Antibody Fv variants against a teleost von Willebrand factor A domain-containing protein 5A-like

The site posed a problem of mixed chemistry: acidic and polar side chains lay among hydrophobic ones, so a binder had to cover nonpolar surface without stranding charges or hydrogen-bonding groups. The target was von Willebrand factor A domain-containing protein 5A-like from Teleostei, possibly a single domain of it. All structures and binding effects were computed rather than measured, and may be mistaken.

Target sequence: MDEDEFDCGDIDYESPADAAPDPQDNLLLQLVSLQKASGCWELDATLADVFGKTEDELTNQKPAQVDGSVWATLLALIWLYGCKIEQQVEWQFVAMKAASWIGSQKVGDLSQCVCVGNVLLGCHVTKETLGI

Starting design: VH: QVQLVQSGAEVKKPGASVKVSCKASGYTIADYLMNWMRQAPGQGLEWMGWIILSVGKITYADKFQGRVTFTLDTSISTAYMELSRLRSDDTAVYYCARGPEGLIFNLAYWGQGTLVTVSS VL: DVVMTQSPLSLPVTLGQPASISCRSSQSLLSSLGINLLHWYLQKPGQSPQLLIYLASNRASGVPDRFSGSGSGTDFTLKISRVEAEDVGVYYCMQPLRGRLTFGQGTKLEIK

Modelled complex:
């Protein structure tokens, strides 16, 4: 757990002068629009764009014990908590539906997957914070 | 069940610092956002900021930026708020507060409050 | 900063009568996801604040159904259908937009 980088593309309370014309307001809407009615996301290029990554970056880091939808949904939760915590009251139901969907998939311990997702997204959220 | 128990009242001189503790039980303190508020005698509530260790983020209200520091000691499940360069108008009851699971900012759990009196 | 303005600031009420408290914000609290980011608290004399209503209209656990919240955008209302003695205290609205919290000035409810 050596050198953690907070590389979620979120500038805490930094001056607005450091940001382009607010593409960050659009990223949350993009993520939410991609959520399936069941609560999951698909692992694809449109999701990767929200995180500022390529589809290959997400796919190449996927742990073998989960499928693409579980991985995508986990990454979305990590991104919401790690990058958009200030807006949590806006996405709380999105996150609740996602965590419920992951629970219904009956996958085993996701701690390793959370660890990999943290590294990939530059976050350090815990499985407990994610509600999974 | 979630409980937040704060340290006792303090009397300080202007120019000193105060460190108020908030001991949490019933959950893992690092996983949830902790808010700090204060209330001057006869006045309304004023937000001071928040910390969430598991996400690695701290936000201070602009009014307190540069004078306040939030920390956690996870080994004893305790959050701290330290306010420096105290003035008489910092006399207030200081509160820690947390939202319920999944609703970080609708502050359902409050500490009992810590009176800090700043007088010469 | 989002400024929260409550009215009235003092509210004397006859026991058993309705009460209404207004809260107005300097900018819209309706999020892009359609959620009104407004909470109501009661601080009874000598006590810590307690959550009454979250997200404009949802009662917190244990809050009697005589309390209700309504409104959207910039204008919100807390109503008590029938005031009881235990409702005495100071009522605050609060907004958490962008993770930066502000409270209204408070409305002191007392029995006349």
């Amino acid at each position: 757990m050596d050198e953690d980088e907070f590389d979620c593309g979120d500038i805490d309370y930094e001056s607005p002068a450091d940001a382009a014309p607010d593409p960050q307001d659009n990223l949350l809407l993009q993520l939410v629009s991609l959520q399936k009615a069941s609560g999951c996301w698909e692992l694809d290029a449109t999701l990767a764009d929200v995180f500022g990554k390529t589809e290959d970056e997400l796919t190449n880091q996927k742990p073998a014990q989960v499928d693409g939808s579980v991985w995508a949904t986990l990454l979305a939760l990590i991104w919401l908590y790690g990058c958009k915590i200030e807006q949590q009251v806006e996405w709380q139901f999105v996150a609740m539906k996602a965590a419920s969907w992951i629970g219904s998939q009956k996958v085993g311990d996701l701690s390793q997957c959370v660890c990999v997702g943290n590294v990939l997204l530059g976050c350090h959220v815990t499985k407990e914070t994610l509600g999974i | 069940q979630v409980q937040l128990v704060q340290s006792g009242a303090e009397v300080k001189k202007p120019g000193a610092s105060v460190k108020v503790s908030c001991k949490a039980s019933g959950y893992t303190i690092a996983d949830y956002l902790m808010n700090w508020m204060r209330q001057a005698p006869g006045q309304g509530l004023e937000w001071m900021g928040w910390i969430i260790l598991s996400v690695g983020k701290i936000t201070y209200a602009d009014k307190f930026q540069g004078r306040v520091t939030f920390t956690l000691d996870t080994s004893i499940s305790t959050a701290y708020m330290e306010l420096s360069r105290l003035r008489s108008d910092d006399t207030a009851v200081y509160y820690c507060a947390r939202g319920p699971e999944g609703l970080i900012f609708n502050l359902a759990y409050w500490g009992q409050g810590t009176l800090v009196t700043v007088s010469s | 900063d989002v400024v929260m303005t409550q009215s009235p600031l003092s509210l004397p009420v006859t026991l058993g009568q309705p009460a209404s408290i207004s809260c107005r914000s300097s900018q819209s609290l309706l999020s892009s996801l359609g959620i009104n980011l407004l909470h109501w608290y009661l601080q009874k004399p000598g006590q810590s604040p307690q959550l009454l209503i979250y997200l404009a209209s949802n009662r917190a656990s244990g809050v009697p159904d005589r309390f209700s919240g309504s409104g959207s955008g910039t204008d919100f209302t807390l109503k008590i259908s029938r005031v009881e003695a235990e409702d005495v205290g100071v009522y605050y609205c609060m907004q958490p937009l962008r993770g930066r919290l502000t409270f209204g000035q408070g409305t002191k409810l007392e029995i006349k």

Numbering ran sequentially along each chain, without an antibody numbering scheme. In the starting model, both antibody chains gathered around the target stretch from I85 to F93. The heavy chain also reached target T126 and T129, and the light chain reached target L29 and V32. Each variant was compared with its parent, the best design up to that point.

1. Looked at heavy-chain G to R at position 102 today, where the glycine backbone in CDR-H3 had hydrogen-bonded to target Q88. Predicted call: greatly reduced binding. No reliable pose emerged, so new contacts could not be read. The loop may have needed glycine's small size or backbone freedom. The parent was kept.

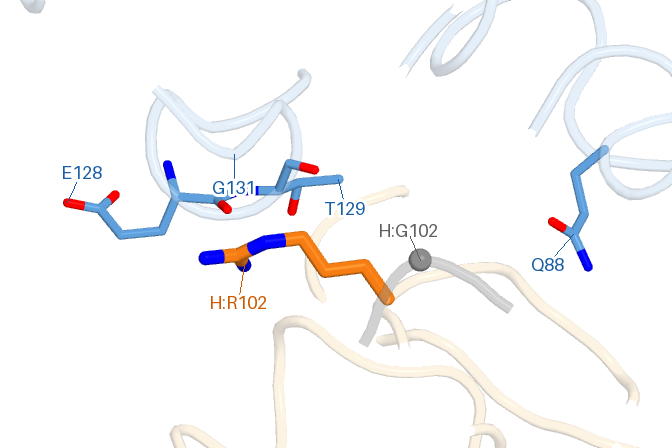
Heavy-chain G to R at position 102, with the old residue in gray, the new one in orange, and target Q88, E128, T129 and G131 in blue. Dashes in these pictures mark polar contacts in a single prediction; some don't hold up in repeat predictions, and the text doesn't count them.

2. Binding was assessed for heavy-chain G to P at position 102, replacing the same backbone partner of target Q88. The variant was predicted to bind far less strongly than the parent and was dropped. Its placement was also uncertain. Proline restricts the backbone and lacks an amide hydrogen, so this result too suggested a need for glycine's geometry.

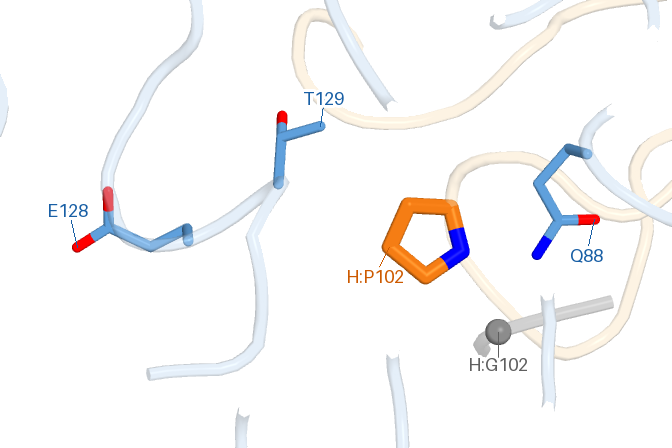
Heavy-chain G to P at position 102, laid onto the parent's pose near target Q88, E128 and T129.

3. Heavy-chain L to S at position 103 was paired with light-chain S to H at position 31. The leucine had rested against target Q92, and the serine against target E90. With both present, the binder's hold was expected to loosen sharply. No dependable arrangement was found. Lost leucine packing or crowding by histidine was plausible, but the two could not be separated. Neither was retained.

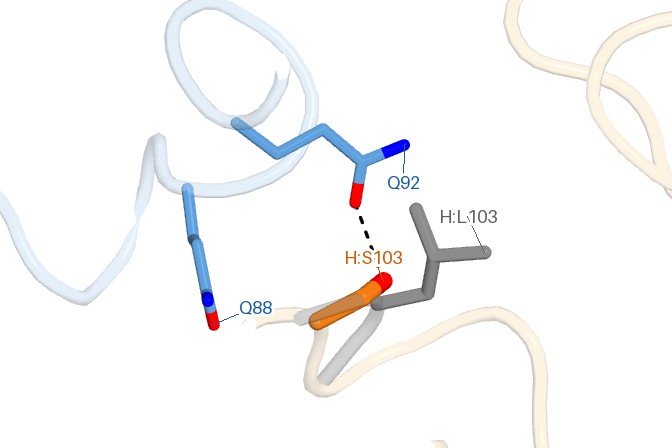
Heavy-chain L to S at position 103, with target Q88 and Q92.

4. This variant combined heavy-chain N to Q at position 106 with light-chain S to T at position 32. The asparagine had made no lasting target contact, while the serine had lain against target L29. Predicted binding strength grew. Heavy-chain Q106 hydrogen-bonded to target Q92, whereas light-chain T32 only grazed target L29 and E90. Glutamine's extra reach was a plausible cause, though it was not tested alone. Both mutations entered the parent.

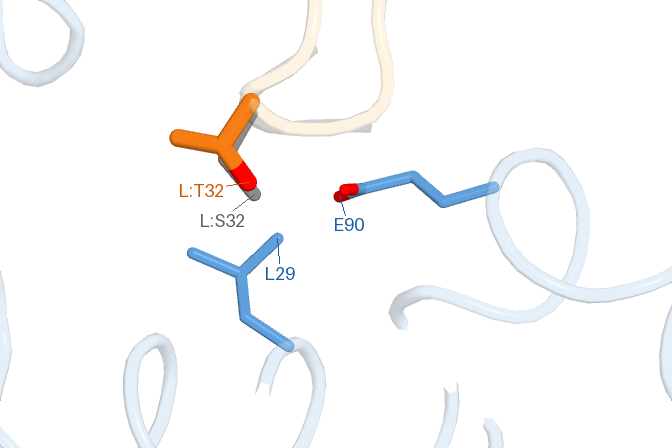
Light-chain S to T at position 32 near target L29 and E90, with the old binder laid onto the new pose.

5. Looked at light-chain S to K at position 31, where serine had sat against target E90. Predicted call: much weaker binding. The lysine kept that contact and added a salt bridge to target D25, so the contacts did not explain the loss. The cost of confining and desolvating a long, charged side chain may have outweighed the ion pair. Serine stayed.

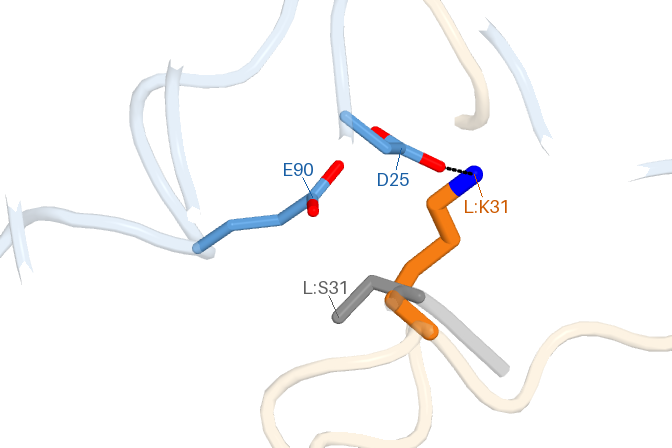
Light-chain S to K at position 31, with target D25 and E90.

6. Heavy-chain L to Q at position 103 and I to L at position 104 were assessed together. The old leucine had touched target Q92; the isoleucine had touched target I85 and Q88, with a backbone hydrogen bond to the latter. The variant was predicted to bind more strongly than the parent and replaced it. Heavy-chain L104 preserved the isoleucine's contacts, while Q103 merely brushed target Q88, Q92 and M96. Heavy-chain F105 gained contact with target Q88, suggesting a better-seated loop, although neither mutation could be credited alone.

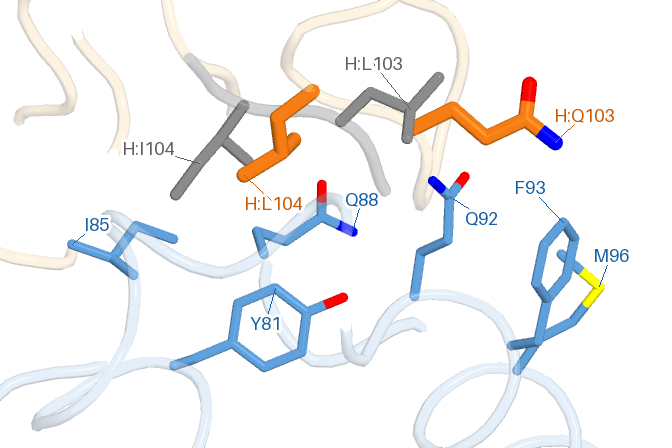
Heavy-chain L to Q at position 103 and I to L at position 104, with target residues including I85, Q88, Q92 and M96.

7. Light-chain L to K at position 97 altered a CDR-L3 residue with no persistent target contact. Provided lysine was present, the modelled hold tightened. The lysine made no lasting contact either, but neighboring light-chain R98 now leaned on target Q87. The benefit may have come from a shift in the loop or from added positive charge near an acidic target. The mutation was carried forward.

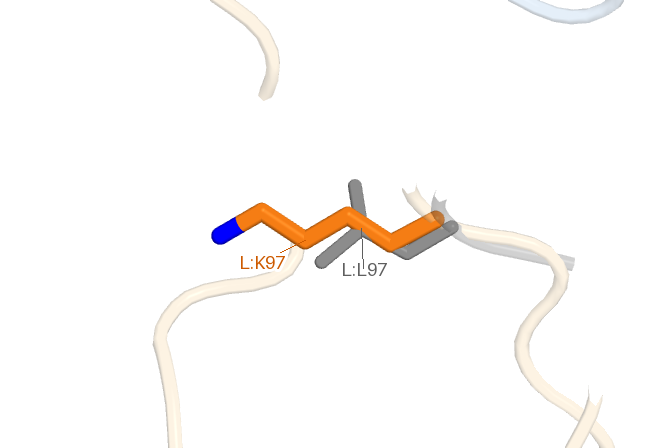
Light-chain L to K at position 97, with no target residue close enough to be drawn.

8. Light-chain P to H at position 96 came with light-chain G to R at position 99. The proline had met target V89, and the glycine had shared a backbone-to-backbone hydrogen bond with target E86. For this variant, computed binding strength shrank greatly, and no trustworthy pose was obtained. Either larger residue could have distorted CDR-L3, since proline and glycine often set a loop's shape. The parent stood.

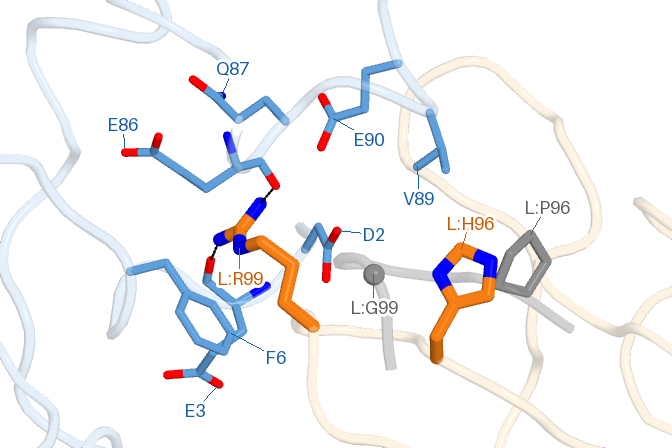
Light-chain P to H at position 96 and G to R at position 99, with target residues including E86, Q87, V89 and E90.

9. Looked at heavy-chain F to Y at position 105 with light-chain S to K at position 31, whose old residues had touched target Q88 and E90, respectively. Predicted call: reduced binding. The tyrosine hydrogen-bonded to the backbone of target I85 and lay against E86, Q88 and V89. The lysine still met target E90, but light-chain R98 lost contact with target Q87. Lysine was the likelier liability, given variant 5, though tyrosine's own effect remained unknown. Neither was kept.

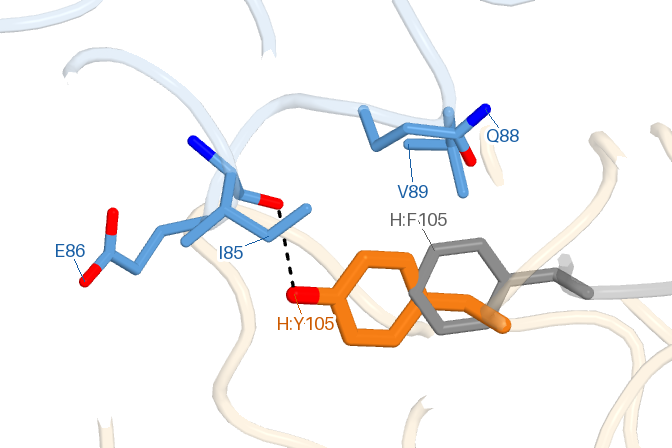
Heavy-chain F to Y at position 105, with target I85, E86, Q88 and V89.

10. Binding was assessed for heavy-chain G to N at position 102 with L to P at position 104. Both old backbones had hydrogen-bonded to target Q88, and the leucine had also covered target I85 and Q88. The variant was predicted to bind less strongly than the parent and was set aside. The asparagine hydrogen-bonded to target Q88 and touched Q92, while the proline kept only the Q88 packing. Heavy-chain S54 gained a backbone hydrogen bond with target T126, but heavy-chain D31 lost its contacts with target T126 and E128. Losing the backbone bonds to Q88 offered a likely reason, with neither mutation isolated.

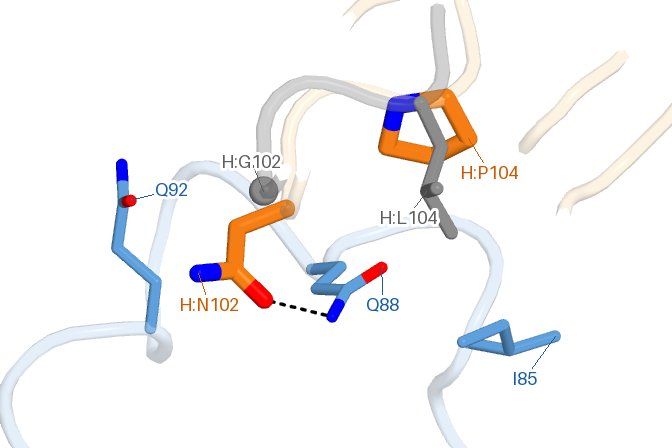
Heavy-chain G to N at position 102 and L to P at position 104 near target I85, Q88 and Q92, with the old binder laid onto the new pose.

11. Heavy-chain F to W at position 105 enlarged the ring that had rested on target Q88. With tryptophan present, the predicted hold stayed about the same. The new residue hydrogen-bonded to the backbone of target I85 and spread over E86, Q88 and V89, while light-chain L33 picked up target W91. There seemed to be room for a larger aromatic, but the added contacts brought no clear benefit. Phenylalanine was retained.

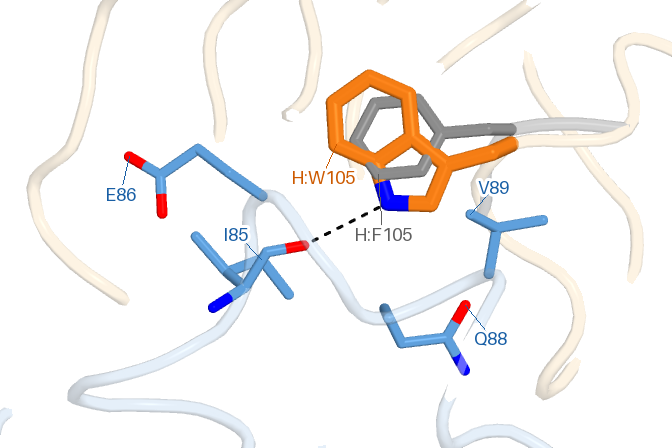
Heavy-chain F to W at position 105, with target I85, E86, Q88 and V89.

12. Heavy-chain K to E at position 57 reversed the charge of a CDR-H2 residue that had formed a salt bridge with target E86. Predicted binding strength shrank. The glutamate lay against target I85, and heavy-chain L104 lost its own contact there. Trading an ion pair for like charges probably accounted for the decline. Lysine remained in the parent.

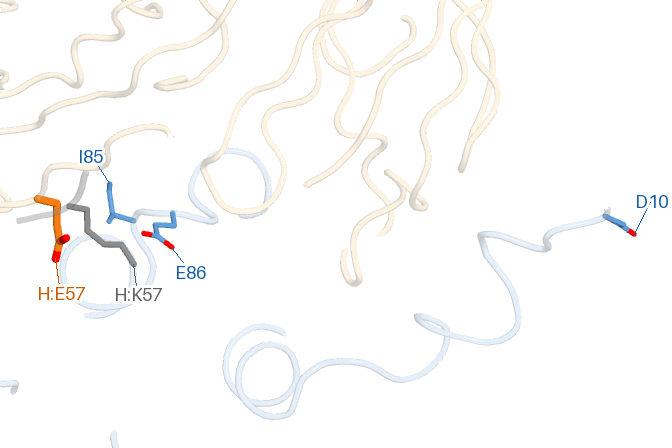
Heavy-chain K to E at position 57, with target D10, I85 and E86.

13. Looked at heavy-chain F to I at position 105 today, replacing the ring beside target Q88. Predicted call: reduced binding. The isoleucine scarcely reached Q88, and heavy-chain L104 lost target I85, although heavy-chain D31 gained a hydrogen bond to target T129. A shorter, branched side chain apparently filled this space less well than an aromatic ring. The parent was unchanged.

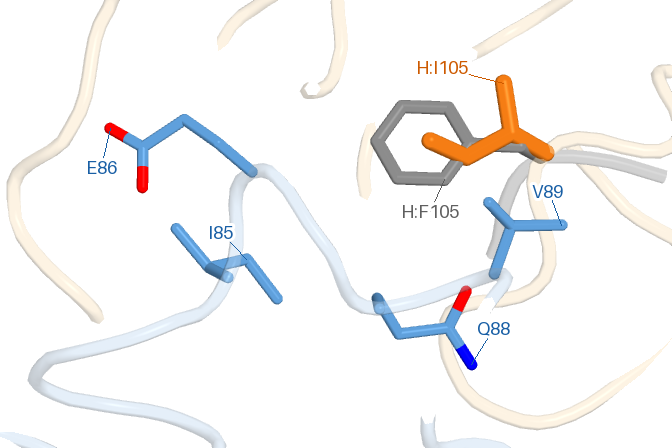
Heavy-chain F to I at position 105, with target I85, E86, Q88 and V89.

14. Light-chain R to Y at position 98 and G to R at position 99 were assessed together. The parent's arginine had formed salt bridges with target D22 and D25 and touched Q87; its glycine had hydrogen-bonded to the backbone of target E86. The variant was predicted to bind far less strongly than the parent and was discarded. The tyrosine found no stable partner, and the new arginine touched target E86 without the backbone bond. Heavy-chain F105 shifted from target Q88 to V89, heavy-chain S54 lost target T126, and light-chain I35 lost target E90. The missing salt bridges and backbone bond could each have contributed.

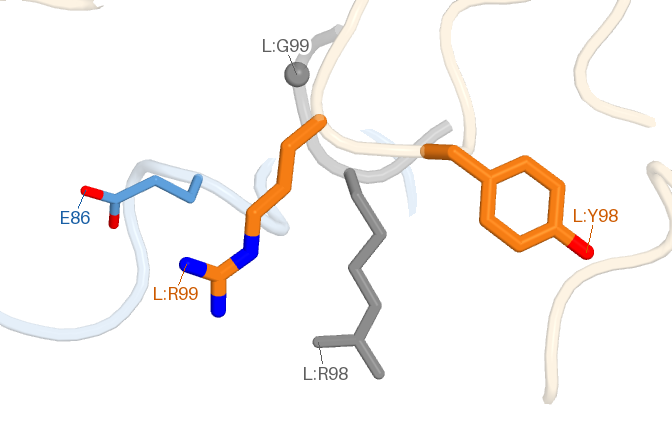
Light-chain R to Y at position 98 and G to R at position 99 near target E86, with the old binder laid onto the new pose.

15. Heavy-chain W to N at position 50 replaced an indole that had lain against target E86. With asparagine present, the hold was expected to loosen greatly. The smaller residue made no sustained target contact, and heavy-chain D31 lost its contacts with target T126 and E128. The broad ring probably both covered E86 and supported the surrounding loops. Tryptophan was kept.

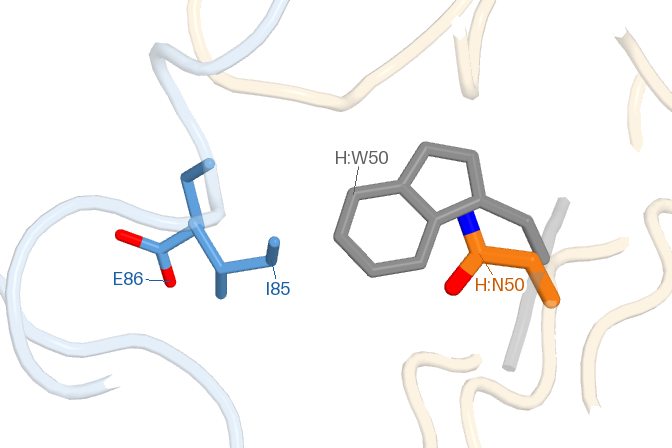
Heavy-chain W to N at position 50, with target I85 and E86.

The best design overall was variant 7, which had a confidently modelled interface and was predicted to bind far better than the start. It carried heavy-chain L to Q at position 103, I to L at position 104 and N to Q at position 106, with light-chain S to T at position 32 and L to K at position 97.

Final design: VH: QVQLVQSGAEVKKPGASVKVSCKASGYTIADYLMNWMRQAPGQGLEWMGWIILSVGKITYADKFQGRVTFTLDTSISTAYMELSRLRSDDTAVYYCARGPEGQLFQLAYWGQGTLVTVSS VL: DVVMTQSPLSLPVTLGQPASISCRSSQSLLSTLGINLLHWYLQKPGQSPQLLIYLASNRASGVPDRFSGSGSGTDFTLKISRVEAEDVGVYYCMQPKRGRLTFGQGTKLEIK

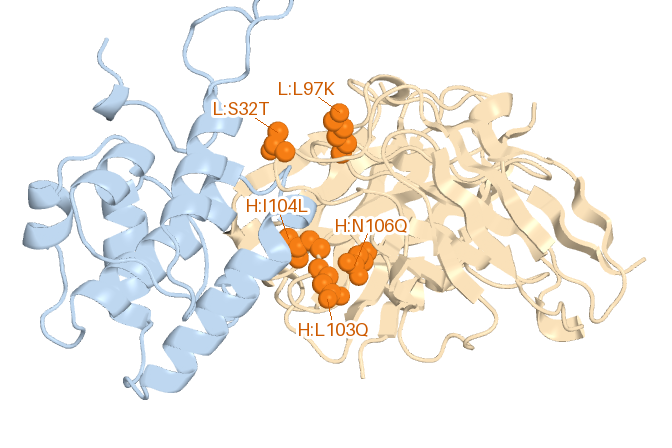
The whole final complex, with the target in pale blue, the binder in pale orange and the side chains that differ from the start as orange spheres.

The predictions favored a binder fitted closely around target E86 and Q88. E86 was best met by a large aromatic at heavy-chain position 50, a positive side chain at heavy-chain position 57 and the backbone of light-chain G99. Q88 was served by heavy-chain glycine at 102, an aliphatic residue that kept its backbone hydrogen bond at 104, and phenylalanine or tryptophan at 105. Around this center, light-chain R98 paired with target D22 and D25, while nonpolar light-chain L33, I35, L37, L55 and P96 covered target L29, V32, V89, E90 and F93. Heavy-chain D31 and S54 supplied hydrogen bonds at target T126 and T129, though neither was varied.

The predictions argued against replacing heavy-chain G102, shrinking heavy-chain W50 or F105, reversing the charge of heavy-chain K57, or putting lysine in place of light-chain S31. Arginine at light-chain position 99 was also suspect, although it appeared only alongside other mutations. An extra salt bridge or hydrogen bond did not by itself ensure stronger predicted binding. The favored mutations were either conservative or lay beside the main contacts, and they left the central backbone hydrogen bonds intact.